The target was S-adenosylmethionine decarboxylase proenzyme from bacteria.

Target sequence: MRNMLKEPVNGVLLKDAPFKEEESVSAVHLIVDFIAPKNFIDDPDEIEKILFEAAKAANNTPLKTAIYKFPVQGVTGVILLAESHISIHTWPEFDYVSIDIFTCGKKTKPRNALEYLKDKFSPREVKVREIKRGSA

Starting minibinder sequence: MSPREELEEAERRFREKKEEFREYAREALESGEISEEVYRHFSPVMDMADRRFDEQYREAERGLQ

Modelled complex:
Amino acid sequence: MRNMLKEPVNGVLLKDAPFKEEESVSAVHLIVDFIAPKNFIDDPDEIEKILFEAAKAANNTPLKTAIYKFPVQGVTGVILLAESHISIHTWPEFDYVSIDIFTCGKKTKPRNALEYLKDKFSPREVKVREIKRGSA
Amino acid sequence: MSPREELEEAERRFREKKEEFREYAREALESGEISEEVYRHFSPVMDMADRRFDEQYREAERGLQ
């Protein structure tokens, strides 16, 4: 039994994987904060399109999206991919966008998705944490 | 439709979308289309969406009282 504590992504609570050699089978989790985006995109249809394009940039295969527009404000969009997921959470009340890019496998390119998203939102400040997991 | 009825409809749609998405992910895990590791990191995002929806639903509902 594990309720979400304060972290939406398990990668933050997990220990970093040891330095791995050039073997396959690892997971990379990019935990991203966009602060004060110059292009604050909050439309559900646009968020869905951006998720598909970010997945393509990361060389991933899209499976299904879910877009949730909340009653007062903000959108959460998630795209499930065969080897990963990408989520975008908009917080208009804080001028802030939270992004998670979690990928497994040796052919994914998560930083390409990050660069695409930076181009779309044009944030004034970007904070990125990378967590690597997997067998070394 | 009244503002209250619109809010209640929004709740029904949110719950339906969430259940549909959870069911899809569960089936994809069982078929091997996604790994257990992918599924494990995906599930907490849905829990956060639930909490955010509940908080905002209550805020919107208070505006109707």

All structures and binding effects described here were inferred by computation, not observed in experiments.

The first variant carried A10N, in the binder's first helix, where the alanine had made no steady contact with the target. Predicted binding was essentially unchanged. The asparagine formed a hydrogen bond to the backbone of target K69 and packed against P71, but a polar contact at the rim of an interface may only replace one with water. The starting design remained the running best.

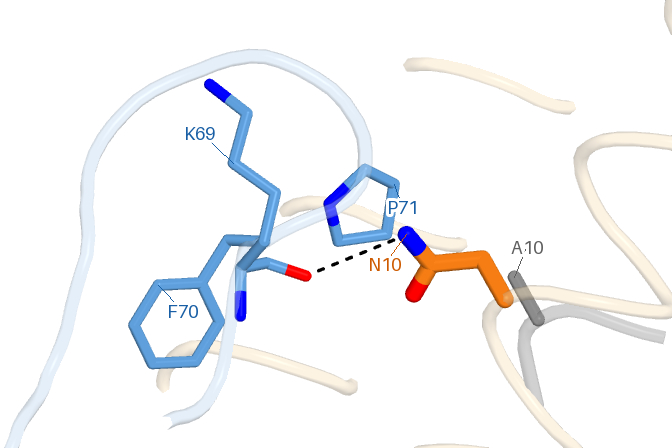
A10N beside target K69, F70 and P71, with the old side chain in gray, the new one in orange and the target's residues in blue. Throughout, dashed lines are the polar contacts of just the one model drawn; only those that persist from model to model count as bonds in the text.

Farther along the same helix, Y24H replaced a tyrosine that lay against target L63, K64 and L80. This variant was predicted to bind worse and was set aside. The histidine reached only K64, and the salt bridge between binder E20 and that lysine disappeared as well. The smaller, more polar ring was probably a poor cover for the two leucines.

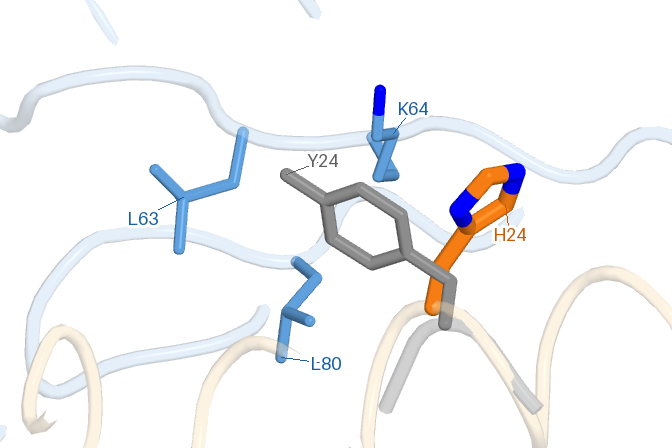
Y24H with target L63, K64 and L80.

In the second helix, A49V changed an alanine that only grazed target Y68 and F70. The mutation was predicted to improve binding, and the variant became the running best. Valine packed against both aromatic rings and also reached target T76. Its extra methyl groups appeared to fill a space that alanine had left open, burying nonpolar surface without crowding the site.

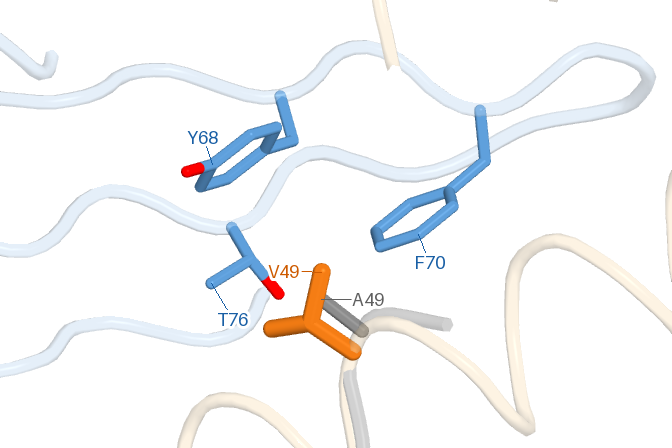
A49V among target Y68, F70 and T76.

F21L+Q56A altered both helices. Binder F21 had rested on target K64, A66, V78 and L80, while Q56 had packed against F70, P71 and V72 and formed hydrogen bonds to the backbone of V72 and Q73. The pair came out level with the running best in the prediction and was not kept. L21 touched only A66, and A56 only F70. Elsewhere, binder R52 gained hydrogen bonds to target T76 and the backbone of V75, and V45 settled on V78, although I34 and E37 lost packing. The gains may have offset the losses, but the separate effects of the mutations could not be told apart.

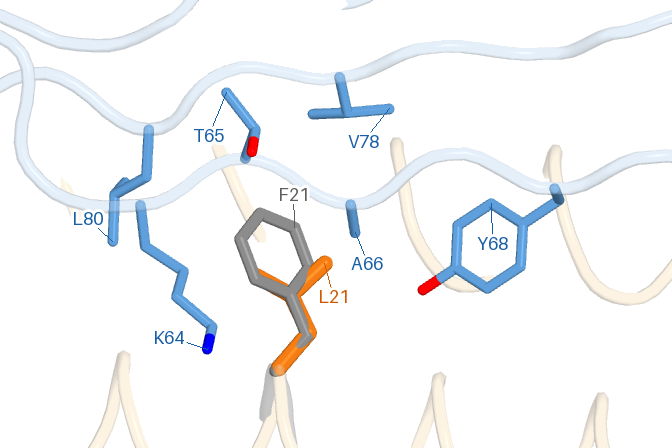
F21L with target K64, T65, A66, Y68, V78 and L80.

V38N+V45L replaced two valines in the second helix. V38 had packed against target E83, S84 and C104, whereas V45 had made only glancing contact with V78, H85, S87 and H89. The result was a predicted gain, and both mutations joined A49V in the running best.

N38 still lay against E83 and S84, but now formed hydrogen bonds to target H85 and to the backbone of L81, A82 and S84. The longer L45 packed on V78 and S87. Nearby, binder S35 made a backbone-to-backbone hydrogen bond with A82, and binder H41 packed against target H29 and formed a hydrogen bond with it. An amide can both donate and accept hydrogen bonds, which plausibly suited the backbone of this target turn, while leucine seemed to bridge a gap to the strands. Neither mutation could be credited alone.

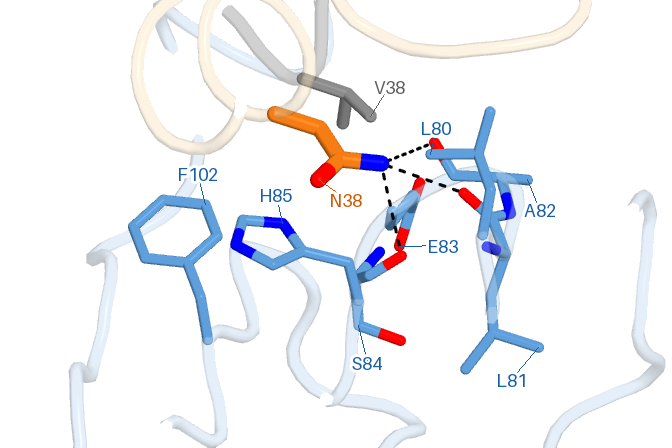
V38N beside target L80, L81, A82, E83, S84, H85 and F102.

L45Y then enlarged the leucine that had packed on target V78 and S87. The variant came out behind in the prediction, so leucine stayed. Tyrosine retained the contact with S87 but lost V78, and binder E37 no longer packed on target C104. The long, rigid aromatic side chain was probably unable to settle against V78 as the branched leucine had.

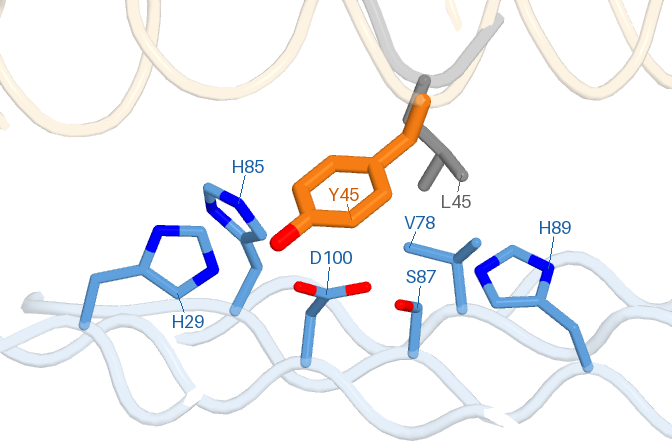
L45Y with target H29, V78, H85, S87, H89 and D100.

Near the binder's N-terminus, L7I exchanged a leucine that touched target P71 for its isomer. This was predicted to impair binding and was not carried forward. Isoleucine made no steady contact with the target. Its branching closer to the backbone may have altered its reach or its fit in the helix, although so peripheral a contact offered only a thin explanation for the loss.

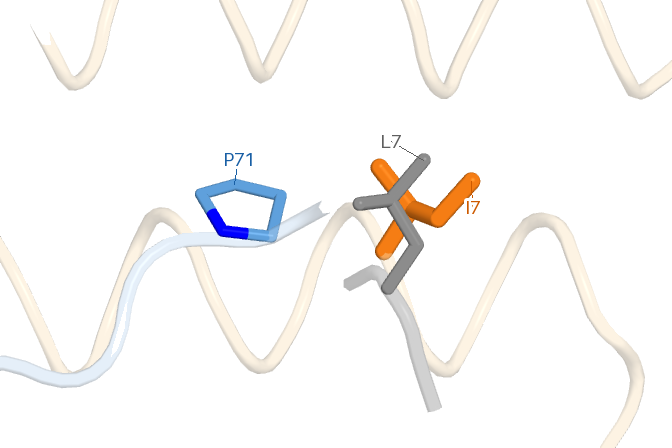
L7I near target P71.

N38T removed the asparagine that packed on target E83 and S84 and formed hydrogen bonds to H85 and the backbone of L81, A82 and S84. The outcome was a predicted loss, and N38 was retained. Threonine merely packed against S84. The hydrogen bonds from binder S35 to target A82 and from binder H41 to target H29 also vanished, as did the packing of E37 on target C104. Polarity alone was evidently insufficient: the reach and geometry of the amide seemed necessary to engage the turn.

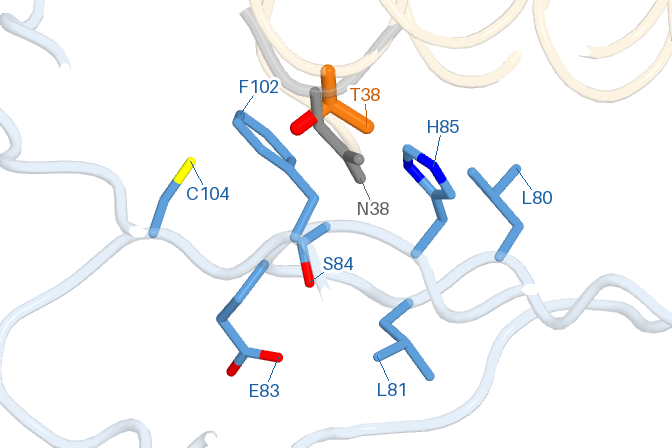
N38T with target L80, L81, E83, S84, H85, F102 and C104.

F14M+F53L replaced two binder phenylalanines, the first lying on target Y68 and the second on F70 and P71. The prediction showed no clear change, and the running best stood. M14 packed against Y68 and K69, while L53 kept only F70. Binder Y57 and A60 moved into contact with P71 as L7 lost it, and R52 gained a hydrogen bond to target T76, while F21 and Y24 each gave up a contact. Other nonpolar side chains could apparently share the work of covering this edge of the site.

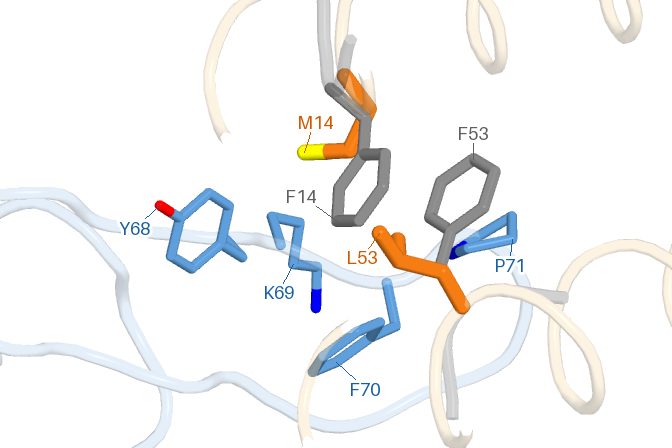
F14M+F53L with target Y68, K69, F70 and P71.

In the loop between the binder's helices, E33Q neutralized a glutamate that packed on target L63. The variant was predicted to bind about as well as the running best and was not adopted. Glutamine only brushed L63 and A82, suggesting that neither the charge nor close packing at this position mattered much.

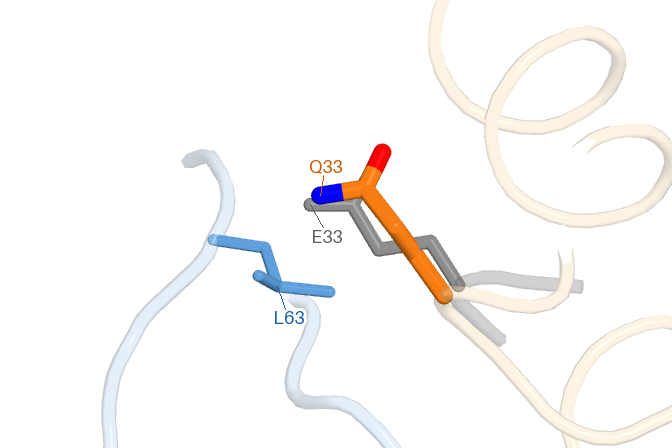
E33Q next to target L63.

F53Y added a hydroxyl group to the binder ring that rested on target F70 and P71. This variant came out ahead in the prediction and became the running best. Tyrosine packed on the same residues and showed no new hydrogen bond to the target, while binder L7 lost its contact with P71 and L45 its contact with S87. The contacts therefore did not explain the gain, though a hydroxyl might have suited a partly exposed ring. The result also cast doubt on lost packing as the reason for the earlier L7I outcome.

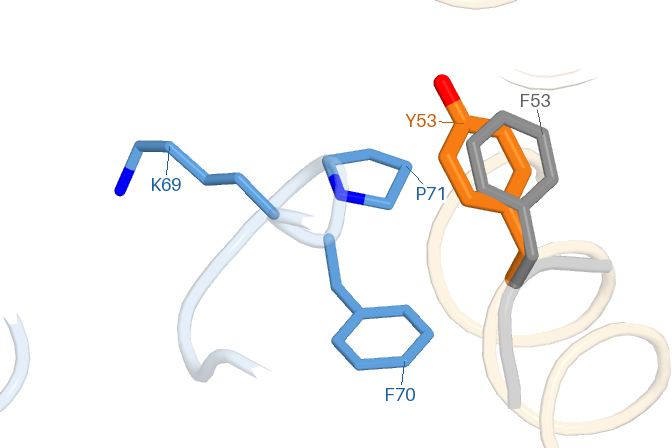
F53Y beside target K69, F70 and P71.

E37F+R52M exchanged two charged residues of the second helix for hydrophobic ones. E37 had packed on target F102, and R52 had lain against F70 and W91 while forming a hydrogen bond to the backbone of T90. The variant was predicted to bind far worse and was discarded.

F37 touched target A27 and F102. M52 preserved the packing on F70 and W91, but could not make the bond to T90. Despite some added packing elsewhere, the binder's loop region also loosened, with I34 leaving target L80, S35 losing its bond to A82 and N38 losing its packing on E83. Removal of the arginine's polar anchor and disturbance near the loop were both plausible causes.

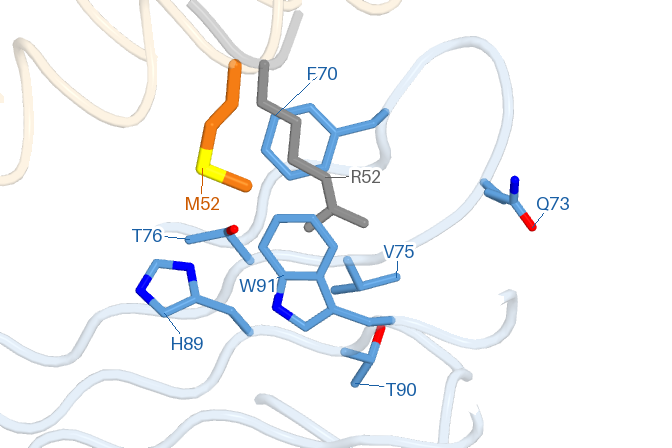
R52M with target F70, Q73, V75, T76, H89, T90 and W91.

F21D put a small, charged residue in place of the binder phenylalanine that spanned target K64, T65, A66, V78 and L80. Predicted binding stayed about the same, and phenylalanine was kept. Aspartate formed a salt bridge with K64 and a hydrogen bond with Y68 while still touching A66. Binder K17 lost its bond to the backbone of target I67, and Y24 lost contact with L63. The new polar interactions may have compensated, which suggested that this position could serve the interface in more than one way.

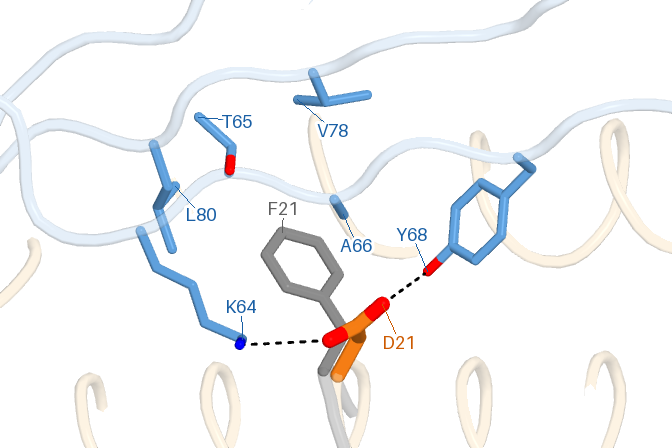
F21D among target K64, T65, A66, Y68, V78 and L80.

K18D reversed the charge of a first-helix lysine that packed on target Y68. It brought neither a predicted gain nor a predicted loss, and was left behind. The shorter aspartate scarcely reached Y68. Binder L45 regained target S87, while F21, S35 and N38 each lost a contact, including the bond from S35 to target A82. These details, like the lysine itself, appeared dispensable.

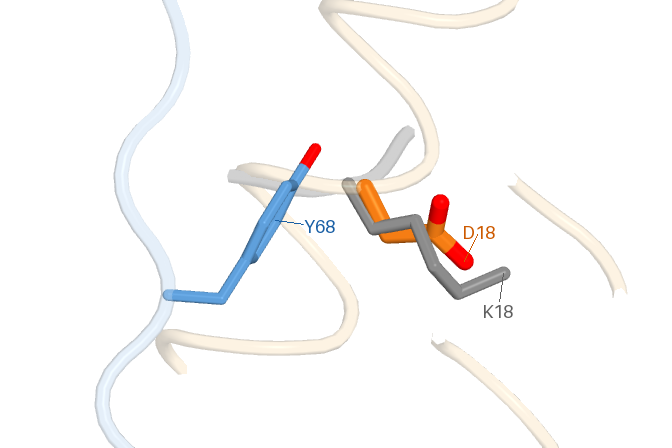
K18D near target Y68.

Y24H was next tested on the current running best, in which the tyrosine still covered target L63, K64 and L80. It was again predicted to impair binding and was dropped. Histidine once more touched only K64, and renewed packing of binder L45 on target S87 did not make up the difference. The same result in two backgrounds supported the inference that covering the leucines mattered.

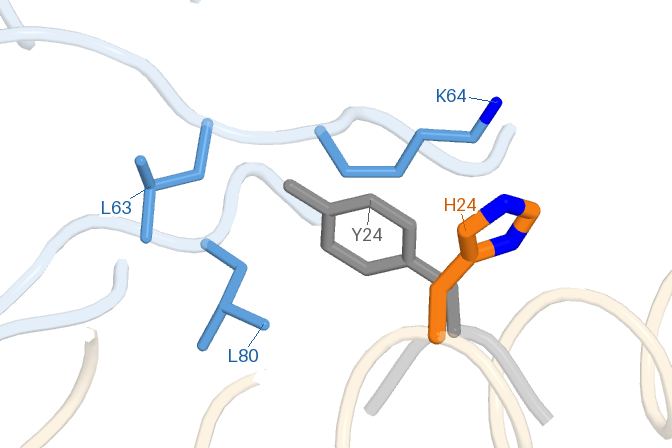
Y24H with target L63, K64 and L80.

Y24H+E37F combined that replacement of the tyrosine on target L63, K64 and L80 with replacement of the glutamate on target F102. The pair came out behind in the prediction and was not retained. H24 was confined to K64, while F37 packed on F102 and reached G134 and S135 near the target's C-terminus. Binder S35 lost its bond to target A82, and N38 lost its bond to the L81 backbone and its packing on E83. Because the setback resembled that of Y24H alone, E37F seemed neither to rescue binding nor to add much harm. This pointed indirectly to R52M as the larger factor in the earlier pair.

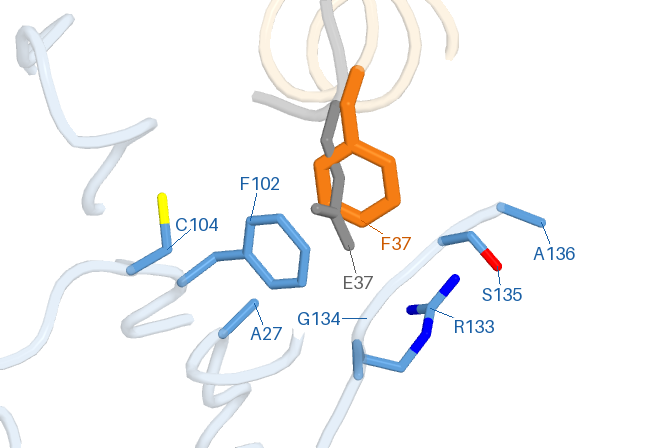
E37F with target A27, F102, C104, R133, G134, S135 and A136.

F21L+Y24E changed two neighboring aromatic residues of the first helix. Binder F21 had covered target K64, T65, A66, V78 and L80, and Y24 had covered L63, K64 and L80. The predicted loss was large, and the running best was unchanged. L21 packed on A66 and Y68, while E24 packed on K64 and formed a salt bridge with it. Neither reached L63, V78 or L80. Since F21L had been tolerated in another pair with Y24 present, the likely cause was the loss of the tyrosine, perhaps compounded by removing both rings from the same hydrophobic patch.

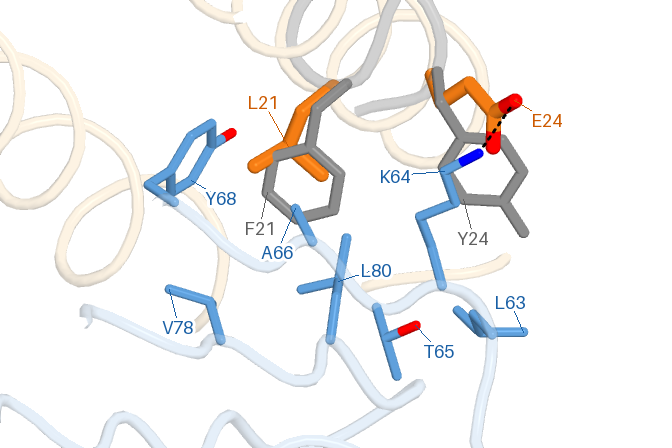
F21L+Y24E with target L63, K64, T65, A66, Y68, V78 and L80.

E20D shortened a first-helix glutamate that had no steady target contact in the running best. The prediction was essentially unaffected, and the mutation was not kept. Aspartate likewise made no steady contact, as might be expected for a conservative exchange at a position that was not engaging the target.

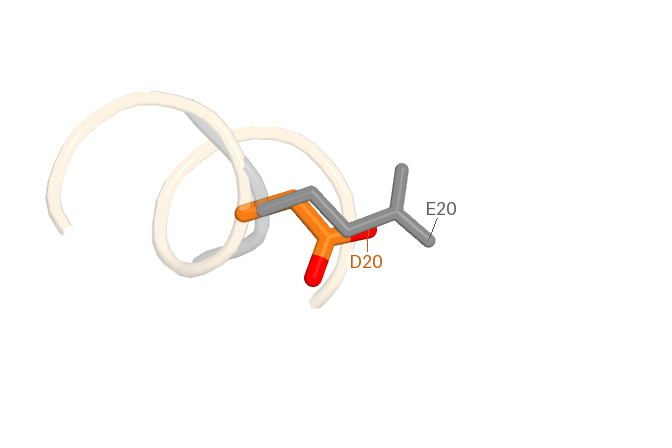
E20D, with no target residue close enough to be drawn.

The best design overall carried V38N+V45L+A49V+F53Y. It was predicted to bind far better than the starting design, and its interface was modelled with confidence.

Final minibinder sequence: MSPREELEEAERRFREKKEEFREYAREALESGEISEENYRHFSPLMDMVDRRYDEQYREAERGLQ

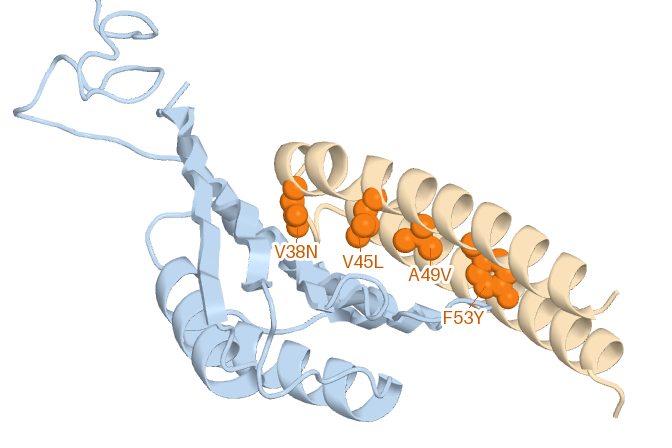
The final complex, with the target in pale blue, the binder in pale orange and the side chains that differ from the start as orange spheres.

Taken together, the predictions favored a binder that covered the nonpolar face of the target's strands and made hydrogen bonds to the backbone at either end. In the second helix, this meant aliphatic residues of moderate size, with valine at binder position 49 against target Y68, F70 and T76, and leucine at 45 against V78. Asparagine at 38 suited the target turn from L81 to H85, and tyrosine at 53 was preferred over phenylalanine on F70 and P71. Arginine at 52, bonded to the target's T90 backbone, appeared worth preserving, although it was never changed alone. In the first helix, the predictions favored the large ring of Y24 over target L63 and L80.

Binder positions 10, 18, 20 and 33 tolerated the changes tried, as did 14 and 56 within pairs, and 21 while Y24 remained. The predictions disfavored histidine at 24, threonine at 38, tyrosine at 45 and isoleucine at 7, and most strongly the pairs F21L+Y24E and E37F+R52M.